A phenylalanine on a short strand marked the site, next to a helix whose exposed glycines and alanines left a shallow, largely nonpolar surface rimmed with charged side chains. The target was an endonuclease domain-containing protein from Sphingomonadales, and the binder was a three-helix minibinder of 76 residues.

Target sequence: MPTRDALLTSRARSLREQATGVEHKLWAKLRARQLMGAKFVRQFPAAGYIADFACREHMLIVELDGSQHFESAYDDVRTKALEAQSYTVLRFWNRDVIDNLEGVIGAIEAALLLAVQRWEERHKAGIGERAADD

Starting binder sequence: SEELRRIAEALLAILRRLVRHVRREDADDPEARRRKLRFIYRQFMKPAEALARFANREMGEQLKEIIKEAFEEMMR

Predicted starting complex, target first:
């Protein structure tokens, strides 16, 4: 019979494997610029954390969370640190990806649409300054 | 502004698509529909807040209000 430590190690591995399975399900929809032409990368270091998915071009981070760490204090600290570096952070439960993949994809689409508009608004400010030089 | 109208129309088109999907997929489960619609609302607000904070406050705040009004209509 496995020891108590071996049983706990096996449970931890199983939970990690379930989490990576959900990550792969979402990644299948994000990879290769298939969502609105946006380039996503996995396991992106930002603000002292490792984000599950990021689109650097549009300053968008997508986080999957399957743990009981949805306590607002912890999530606030992580989110505020990422937002301080100008990232928009979307956070989804693993259950959302399993049960509501279309909703998750649509939320990411909306975030990409607004990120394009955000870039355009900032670019207008820069263009206004350069136009004055002409 | 025309830019606000353009972005709002595109955003609401995504929203309407999602609402139709939820109503079809969860036709017999009102709790699941409400949960999913409330999820969508929260997720749409985040990038509108980012637009307001980091690029154009007036436009971002107006989009947040448009999203809120559309969501309230859907929940009646």
């Amino acid at each position: 019979m496995p020891t108590r430590d071996a049983l706990l190690t096996s449970r931890a591995r199983s939970l990690r494997e379930q989490a990576t399975g959900v990550e792969h399900k979402l990644w299948a929809k994000l990879r290769a610029r298939q969502l609105m032409g946006a380039k996503f990368v996995r396991q992106f270091p930002a603000a002292g954390y490792i984000a599950d998915f990021a689109c650097r071009e549009h300053m968008l981070i997508v986080e999957l969370d399957g743990s009981q760490h949805f306590e607002s204090a912890y999530d606030d600290v992580r989110t505020k640190a990422l937002e301080a570096q100008s990232y928009t952070v979307l956070r989804f439960w693993n259950r959302d990806v399993i049960d509501n993949l279309e909703g998750v994809i649509g939320a990411i689409e909306a975030a990409l649409l607004l990120a394009v508009q955000r870039w355009e608004e900032r670019h207008k400010a820069g263009i206004g300054e350069r136009a004055a030089d002409d | 502004s025309e830019e606000l109208r353009r972005i709002a129309e595109a955003l609401l088109a995504i929203l309407r698509r999602l609402v139709r999907h939820v109503r079809r997929e969860d036709a017999d489960d009102p709790e699941a529909r409400r949960r999913k619609l409330r999820f969508i609302y929260r997720q749409f607000m985040k990038p509108a807040e980012a637009l307001a904070r980091f690029a154009n406050r007036e436009m971002g705040e107006q989009l947040k209000e448009i999203i809120k009004e559309a969501f309230e209509e859907m929940m009646r």

That phenylalanine, target Phe92, met the binder's second helix, which ran on past target Ala107, Ala110, Ala111 and Leu114 to Arg118. The first helix lay along target Gly106, Glu109 and Leu113, and the third reached target Gln117 and Glu121. Every structure here was computed, and outcomes reflect predicted interface scores, with no affinity measured. Each mutant was built on and compared with the working design, the best so far, which at first was the starting sequence.

The first mutant, F39N+A50L+L51A, scored far below the start. In the binder's second helix, Phe39 had rested against target Phe92, Asp96, Gly103 and Val104, Leu51 had lain on target Gln117 and Arg118, and Ala50 had only grazed the surface. The mutant could not be placed reliably. Removing large hydrophobic side chains from both ends of the site was a likely cause.

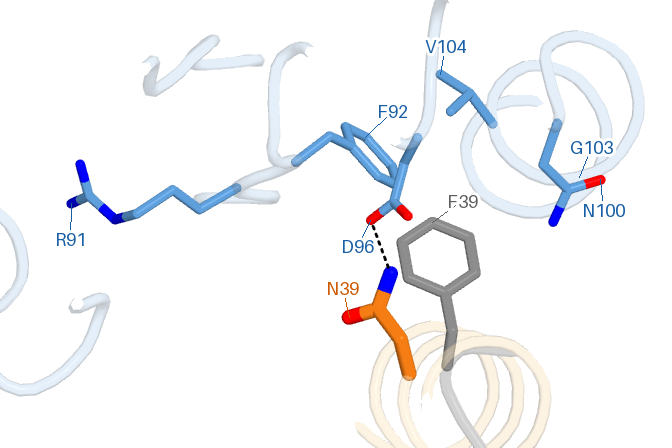
F39N, with the old side chain in gray, the new one in orange, and target residues including Phe92, Asp96 and Val104 in blue. Here and below, any dashes link polar atoms that lie close in one sampled model; the description keeps to bonds found in a majority of the models.

With E3Q+F44H+P47R, predicted affinity fell steeply. Binder Glu3 had formed a salt bridge with target Lys124, while binder Phe44 had covered target Ala110 and binder Pro47 had met target Ala111 and Leu114. No dependable complex emerged, but histidine and arginine seemed poorly suited to this nonpolar centre, where they would shed water and find few polar partners.

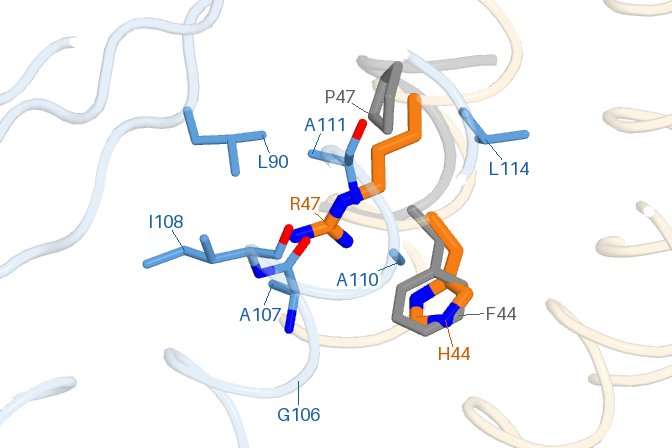
P47R and F44H, overlaid on the earlier pose, near target Ala110, Ala111 and Leu114.

I7A+P47I+M75Q left predicted binding about the same. Binder Ile47 kept proline's partners and also reached target Leu90, Ala107 and Ala110. In the first helix, however, Ala7 gave up isoleucine's packing against target Leu113 and Gln117, and position 75 stayed out of the interface. A gain and a loss may have cancelled. The start remained the working design.

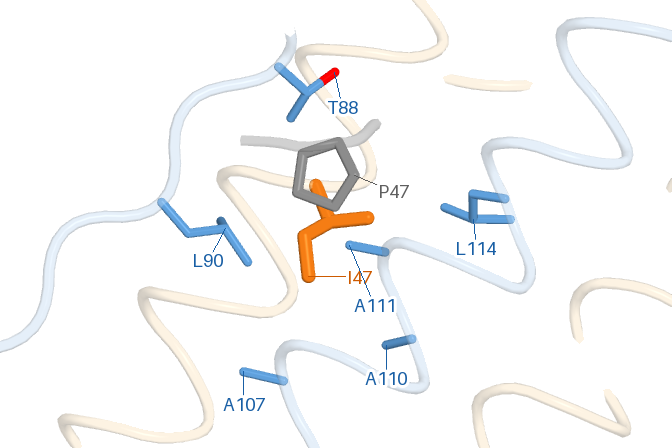
P47I among target Leu90, Ala107, Ala110, Ala111 and Leu114.

A10R+F39W+P47I was predicted to boost binding. Binder Trp39 retained the packing around target Phe92 and added a hydrogen bond to target Asp96, something an indole can offer and a phenyl ring cannot. Binder Ile47 again spread across the alanine patch, this time with Ile7 intact, while Arg10 touched target Leu113 as alanine had. Fuller coverage by the second helix plausibly helped, though no edit was isolated. All three were carried into the working design.

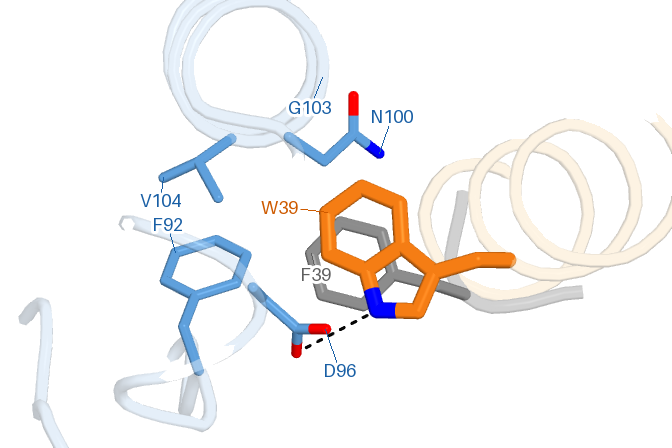
F39W beside target Phe92, Asp96, Gly103 and Val104.

The mutant R17Y+L18I+K36R was a much poorer predicted binder. Binder Arg17 had made a salt bridge with target Glu109, and binder Leu18 had covered target Gly103 and Gly106. On the second helix, Lys36 had hydrogen-bonded to the backbone of target Asp99. Tyrosine could not supply the lost charge, but without a trustworthy structure that explanation stayed tentative.

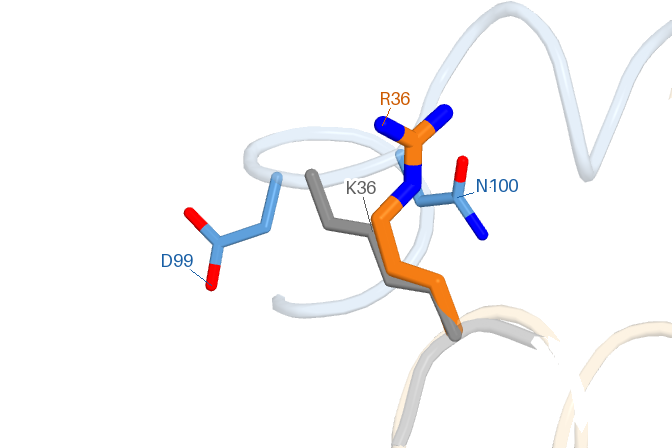
K36R, superimposed on the earlier pose, with target Asp99 and Asn100.

Predicted affinity fell sharply for R10Y+Q43A+N56Y. Binder Arg10, Gln43 and the loop residue Asn56 had touched target Leu113, Ala107 and Glu121, respectively. The mutant's position on the target was uncertain, so no new contacts could distinguish a gap left by alanine from crowding by the tyrosines.

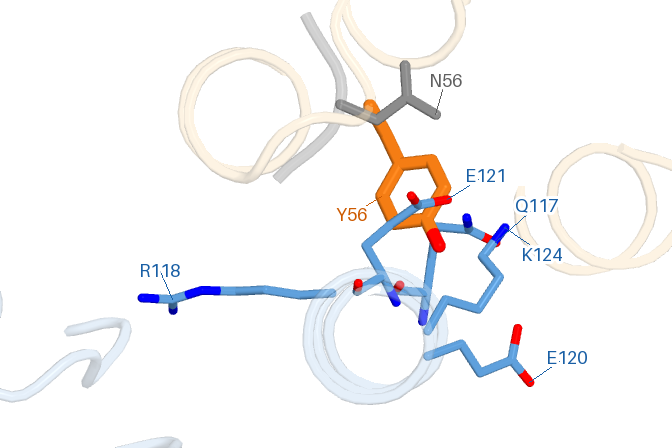
N56Y, set onto the earlier pose, near target Gln117, Glu121 and Lys124.

I14T+A55M was expected to be a far weaker binder. In the first helix, Thr14 still touched target Gly106 but no longer reached Glu109. Binder Met55 kept target Arg118 and lost Glu121, and nearby binder Leu51 came away from target Gln117 and Arg118. A smaller, more polar residue at 14 and extra bulk at 55 may both have loosened the fit, despite a new salt bridge from binder Arg17 to target Glu102.

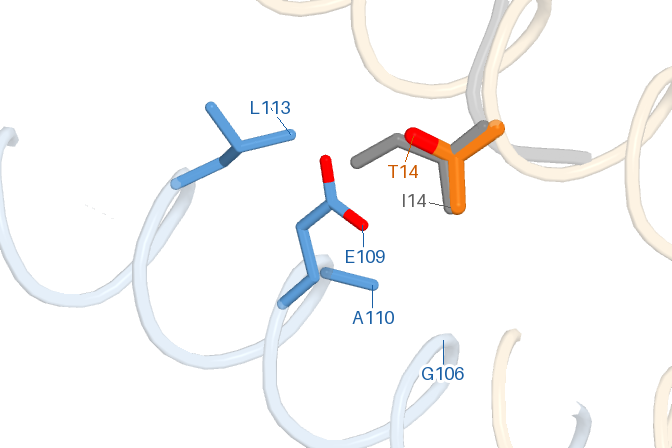
I14T facing target Gly106, Glu109, Ala110 and Leu113.

L18E+K36Y+L51F scored far below the working design, and no binding arrangement was predicted with confidence. Glutamate at binder position 18 would have put a charge over the target's glycines, near its acidic Glu102. The aromatic replacements also altered the binder residues that had held target Asp99 and Asn100 at one end and Gln117 and Arg118 at the other. Any of these could have contributed.

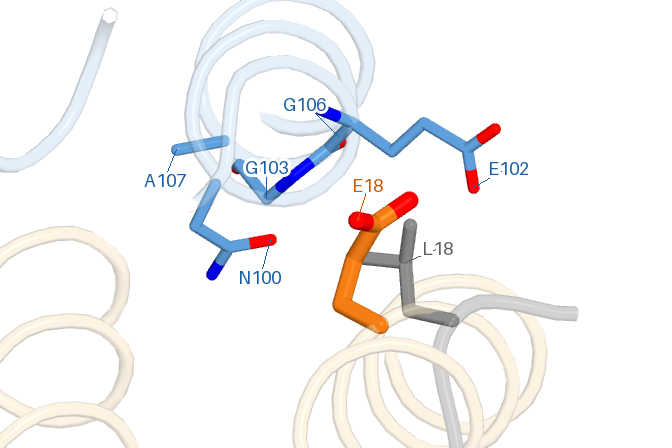
L18E near target Glu102, Gly103 and Gly106.

For E3K+L11E+A55T, predicted affinity fell. Binder Lys3 traded a hydrogen bond to target Gln117 for a salt bridge with Glu121, though it also sat near the target's positive Lys124. Binder Glu11 lay against target Ala110, Leu113 and Leu114, probably a costly setting for a carboxylate where leucine had been. With threonine at 55, binder Leu51 again lost its hold on target Gln117 and Arg118.

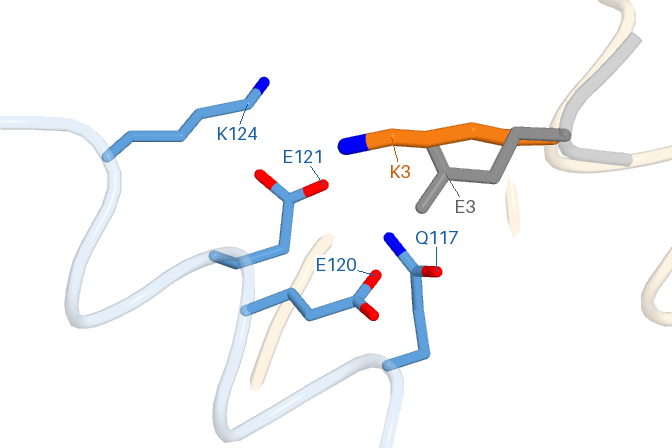
E3K with target Gln117, Glu120, Glu121 and Lys124.

R17G+Q43R was predicted to diminish binding greatly. Glycine removed the binder's salt bridge to target Glu109 and may have destabilized the first helix. Arginine at binder position 43 brought a charge to where glutamine had rested on target Ala107. Both readings relied on the old contacts, since the new complex was unresolved.

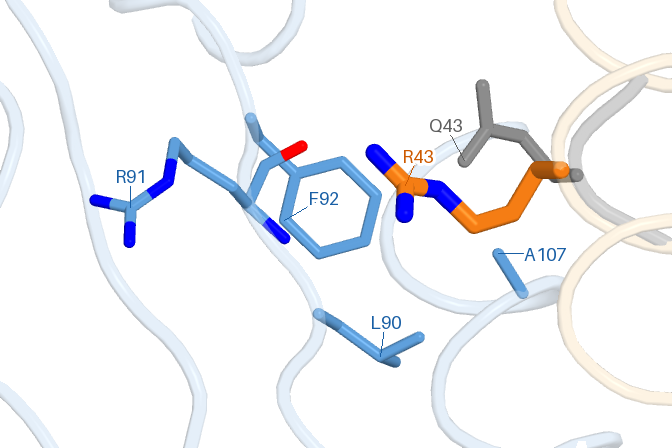
Q43R, overlaid on the earlier pose, beside target Leu90, Arg91, Phe92 and Ala107.

R10M+W39K+L51Y made a much poorer predicted binder. Binder Lys39 formed a salt bridge with target Asp96 but lost tryptophan's packing on target Phe92, Gly103 and Val104. Binder Tyr51 added target Leu114 and a hydrogen bond to Glu121, and binder Met10 stayed on target Leu113, while Met59 and Leu63 of the third helix lost their contacts. The new polar bonds apparently could not replace the lost packing.

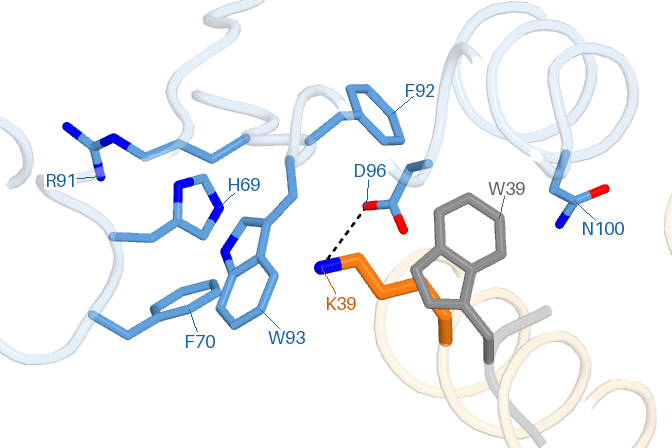
W39K near target Phe92, Trp93, Asp96 and Asn100.

With K36Y+I47M, predicted affinity fell a long way. Tyrosine removed the binder amine near the backbone of target Asp99, and flexible methionine replaced the branched isoleucine over the target's alanine patch. As with the earlier mutant containing K36Y, no reliable placement was found. That cast suspicion on the tyrosine without clearing the methionine.

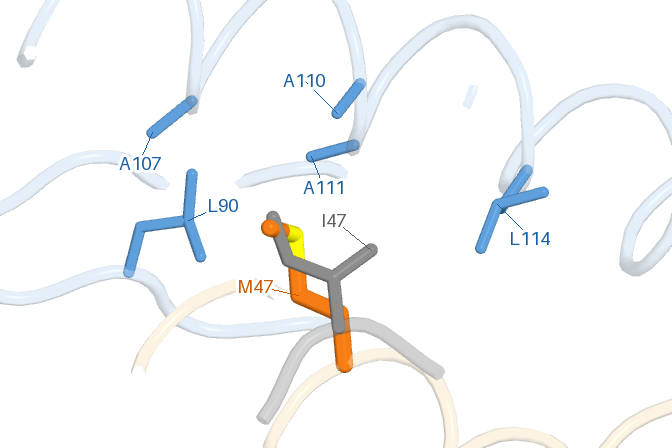
I47M, placed on the earlier pose, among target Leu90, Ala107, Ala111 and Leu114.

The mutant R17S+A48E scored far below the working design. Binder Ser17 was presumably too short to reach target Glu109 and had no charge to pair with it. Binder Ala48 had only brushed target Leu114, so glutamate there may have been crowded or partly buried. The modelled complex was too uncertain to check either idea.

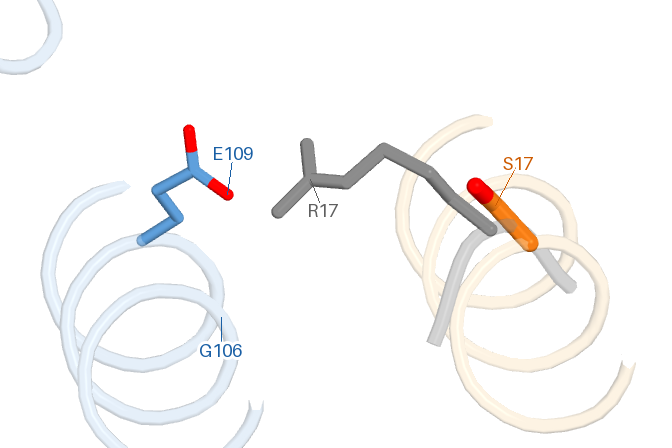
R17S, superimposed on the earlier pose, with target Gly106 and Glu109.

L18G+I47L scored about level with the working design. Binder Gly18 made no lasting contact, binder Leu47 kept only target Ala110 and Ala111, and binder Leu63 left target Leu114. The contacts did not explain why these losses cost so little, but Leu18 appeared dispensable. Neither edit was kept.

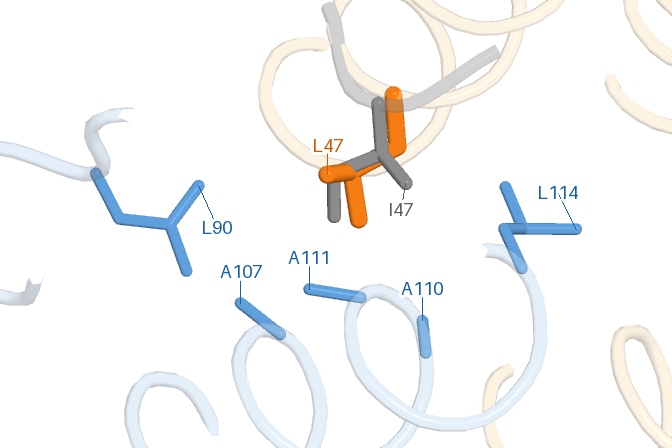
I47L facing target Leu90, Ala110, Ala111 and Leu114.

R10A+A55V+N56D was expected to be a weaker binder. Binder Ala10 and Val55 kept their predecessors' partners, but Asp56 in the binder's loop set a negative charge close to target Glu121. Binder Leu51 and Phe54 also slipped off target Arg118. Repulsion, added bulk at 55, or both may have disturbed this end of the interface.

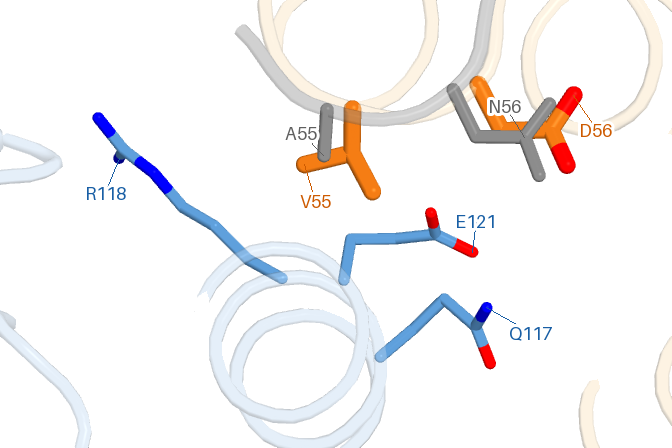
A55V and N56D beside target Gln117, Arg118 and Glu121.

Predicted affinity fell heavily with L11Y+A48P+L51M. Binder Tyr11 kept target Ala110 and exchanged Leu113 for Leu114. Binder Pro48 and Met51 also met target Leu114, but position 51 no longer held target Gln117 or Arg118. Binder Gln43, Phe54 and Ala55 lost contacts too, a pattern consistent with proline distorting the second helix, though the other edits may have shared the cost.

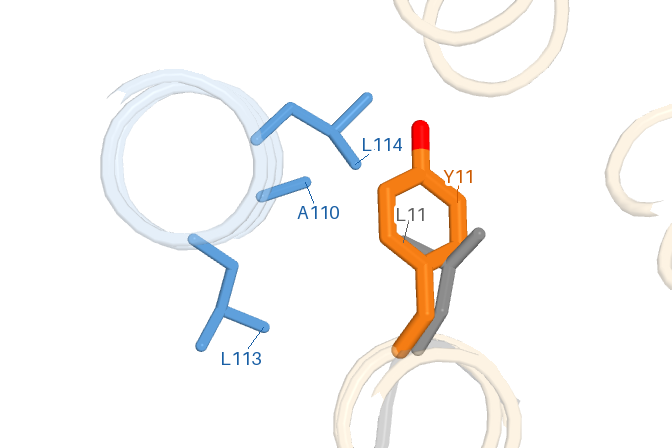
L11Y against target Ala110, Leu113 and Leu114.

R10V+W39R+N56H was predicted to diminish binding severely, and it yielded no credible complex. The edits at binder positions 10 and 56 affected contacts with target Leu113 and Glu121, while arginine replaced the indole beside target Phe92. Alongside the asparagine and lysine mutants, this suggested that position 39 needed an aromatic ring.

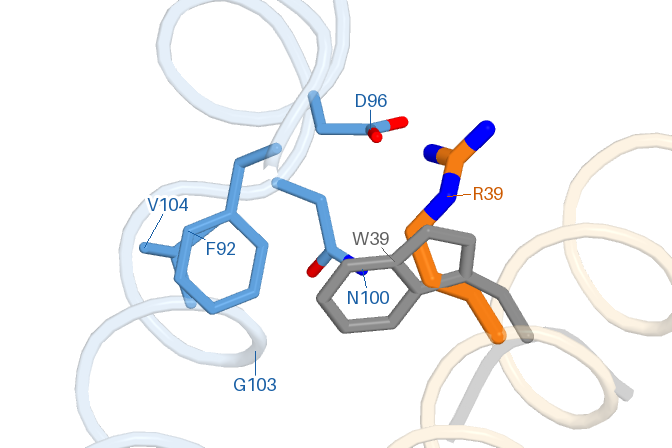
W39R, set onto the earlier pose, near target Phe92, Asp96 and Val104.

With E3K+L18Y, predicted affinity held roughly steady. Binder Tyr18 hydrogen-bonded to target Asn100 and leaned on Glu102 and Gly103, and binder Ile40 gained packing, but binder Lys36 lost its bond to target Asp99. Binder Lys3 gave up the bond to target Gln117 and lay near target Lys124. The exchanges seemed to balance, and the working design was unchanged.

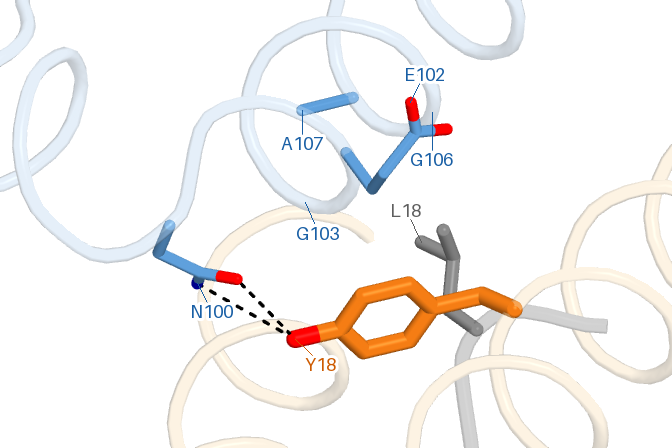
L18Y with target Asn100, Glu102, Gly103 and Gly106.

I14L+A50Q scored above the working design. Binder Leu14 kept target Gly106 and Glu109 and extended onto Ala110. Binder Gln50 reached the backbone of target Val89 with a hydrogen bond, where alanine had made no stable contact. Either gain, or both, may have outweighed the contacts lost by binder Glu3, Leu18 and Phe54. Both edits were kept.

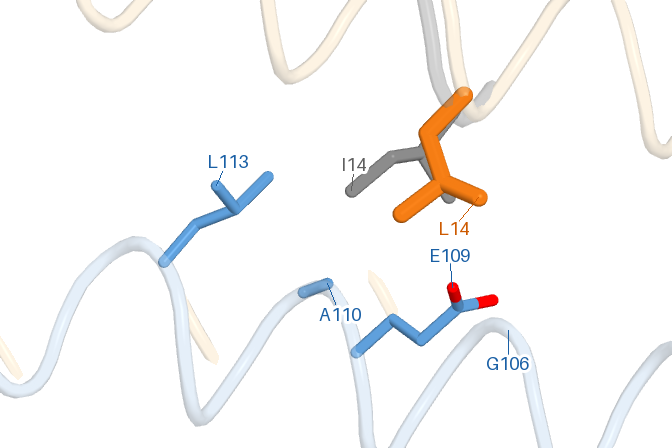
I14L beside target Gly106, Glu109, Ala110 and Leu113.

That mutant was the best design overall. It carried A10R+I14L+F39W+P47I+A50Q, was a better predicted binder than the start, and had a confidently modelled interface.

Final binder sequence: SEELRRIAERLLALLRRLVRHVRREDADDPEARRRKLRWIYRQFMKIAEQLARFANREMGEQLKEIIKEAFEEMMR

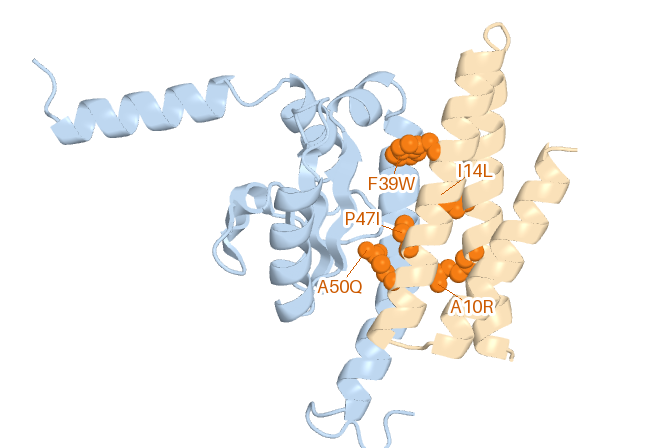
The whole final complex, with the target in pale blue, the binder in pale orange and side chains that differ from the start as orange spheres.

Because edits always came in groups, preferences at single positions remained inferences. The predictions favored an aromatic residue at binder position 39 against target Phe92, with tryptophan also bonding to Asp96. Over the target helix from Gly106 to Arg118, they favored the hydrophobic binder residues Leu11, Leu14, Phe44, Ile47 and Leu51, with leucine also tolerated at 47. Around that core, they favored polar side chains with specific partners: binder Arg17 for target Glu109, and binder Lys36 and Gln50 for the backbones of target Asp99 and Val89. Binder Gln43 was best retained, whereas position 18 accepted both glycine and tyrosine.

The predictions disfavored mutants that removed the ring at binder position 39, replaced Arg17, Lys36 or Leu51, or brought charge into the nonpolar centre at 11, 43, 47 or 48. Threonine at 14, proline at 48, residues larger than alanine at 55 and aspartate at 56 also accompanied weaker predicted binding. Added polar bonds went with higher predicted affinity only when the hydrophobic core of the interface stayed in place.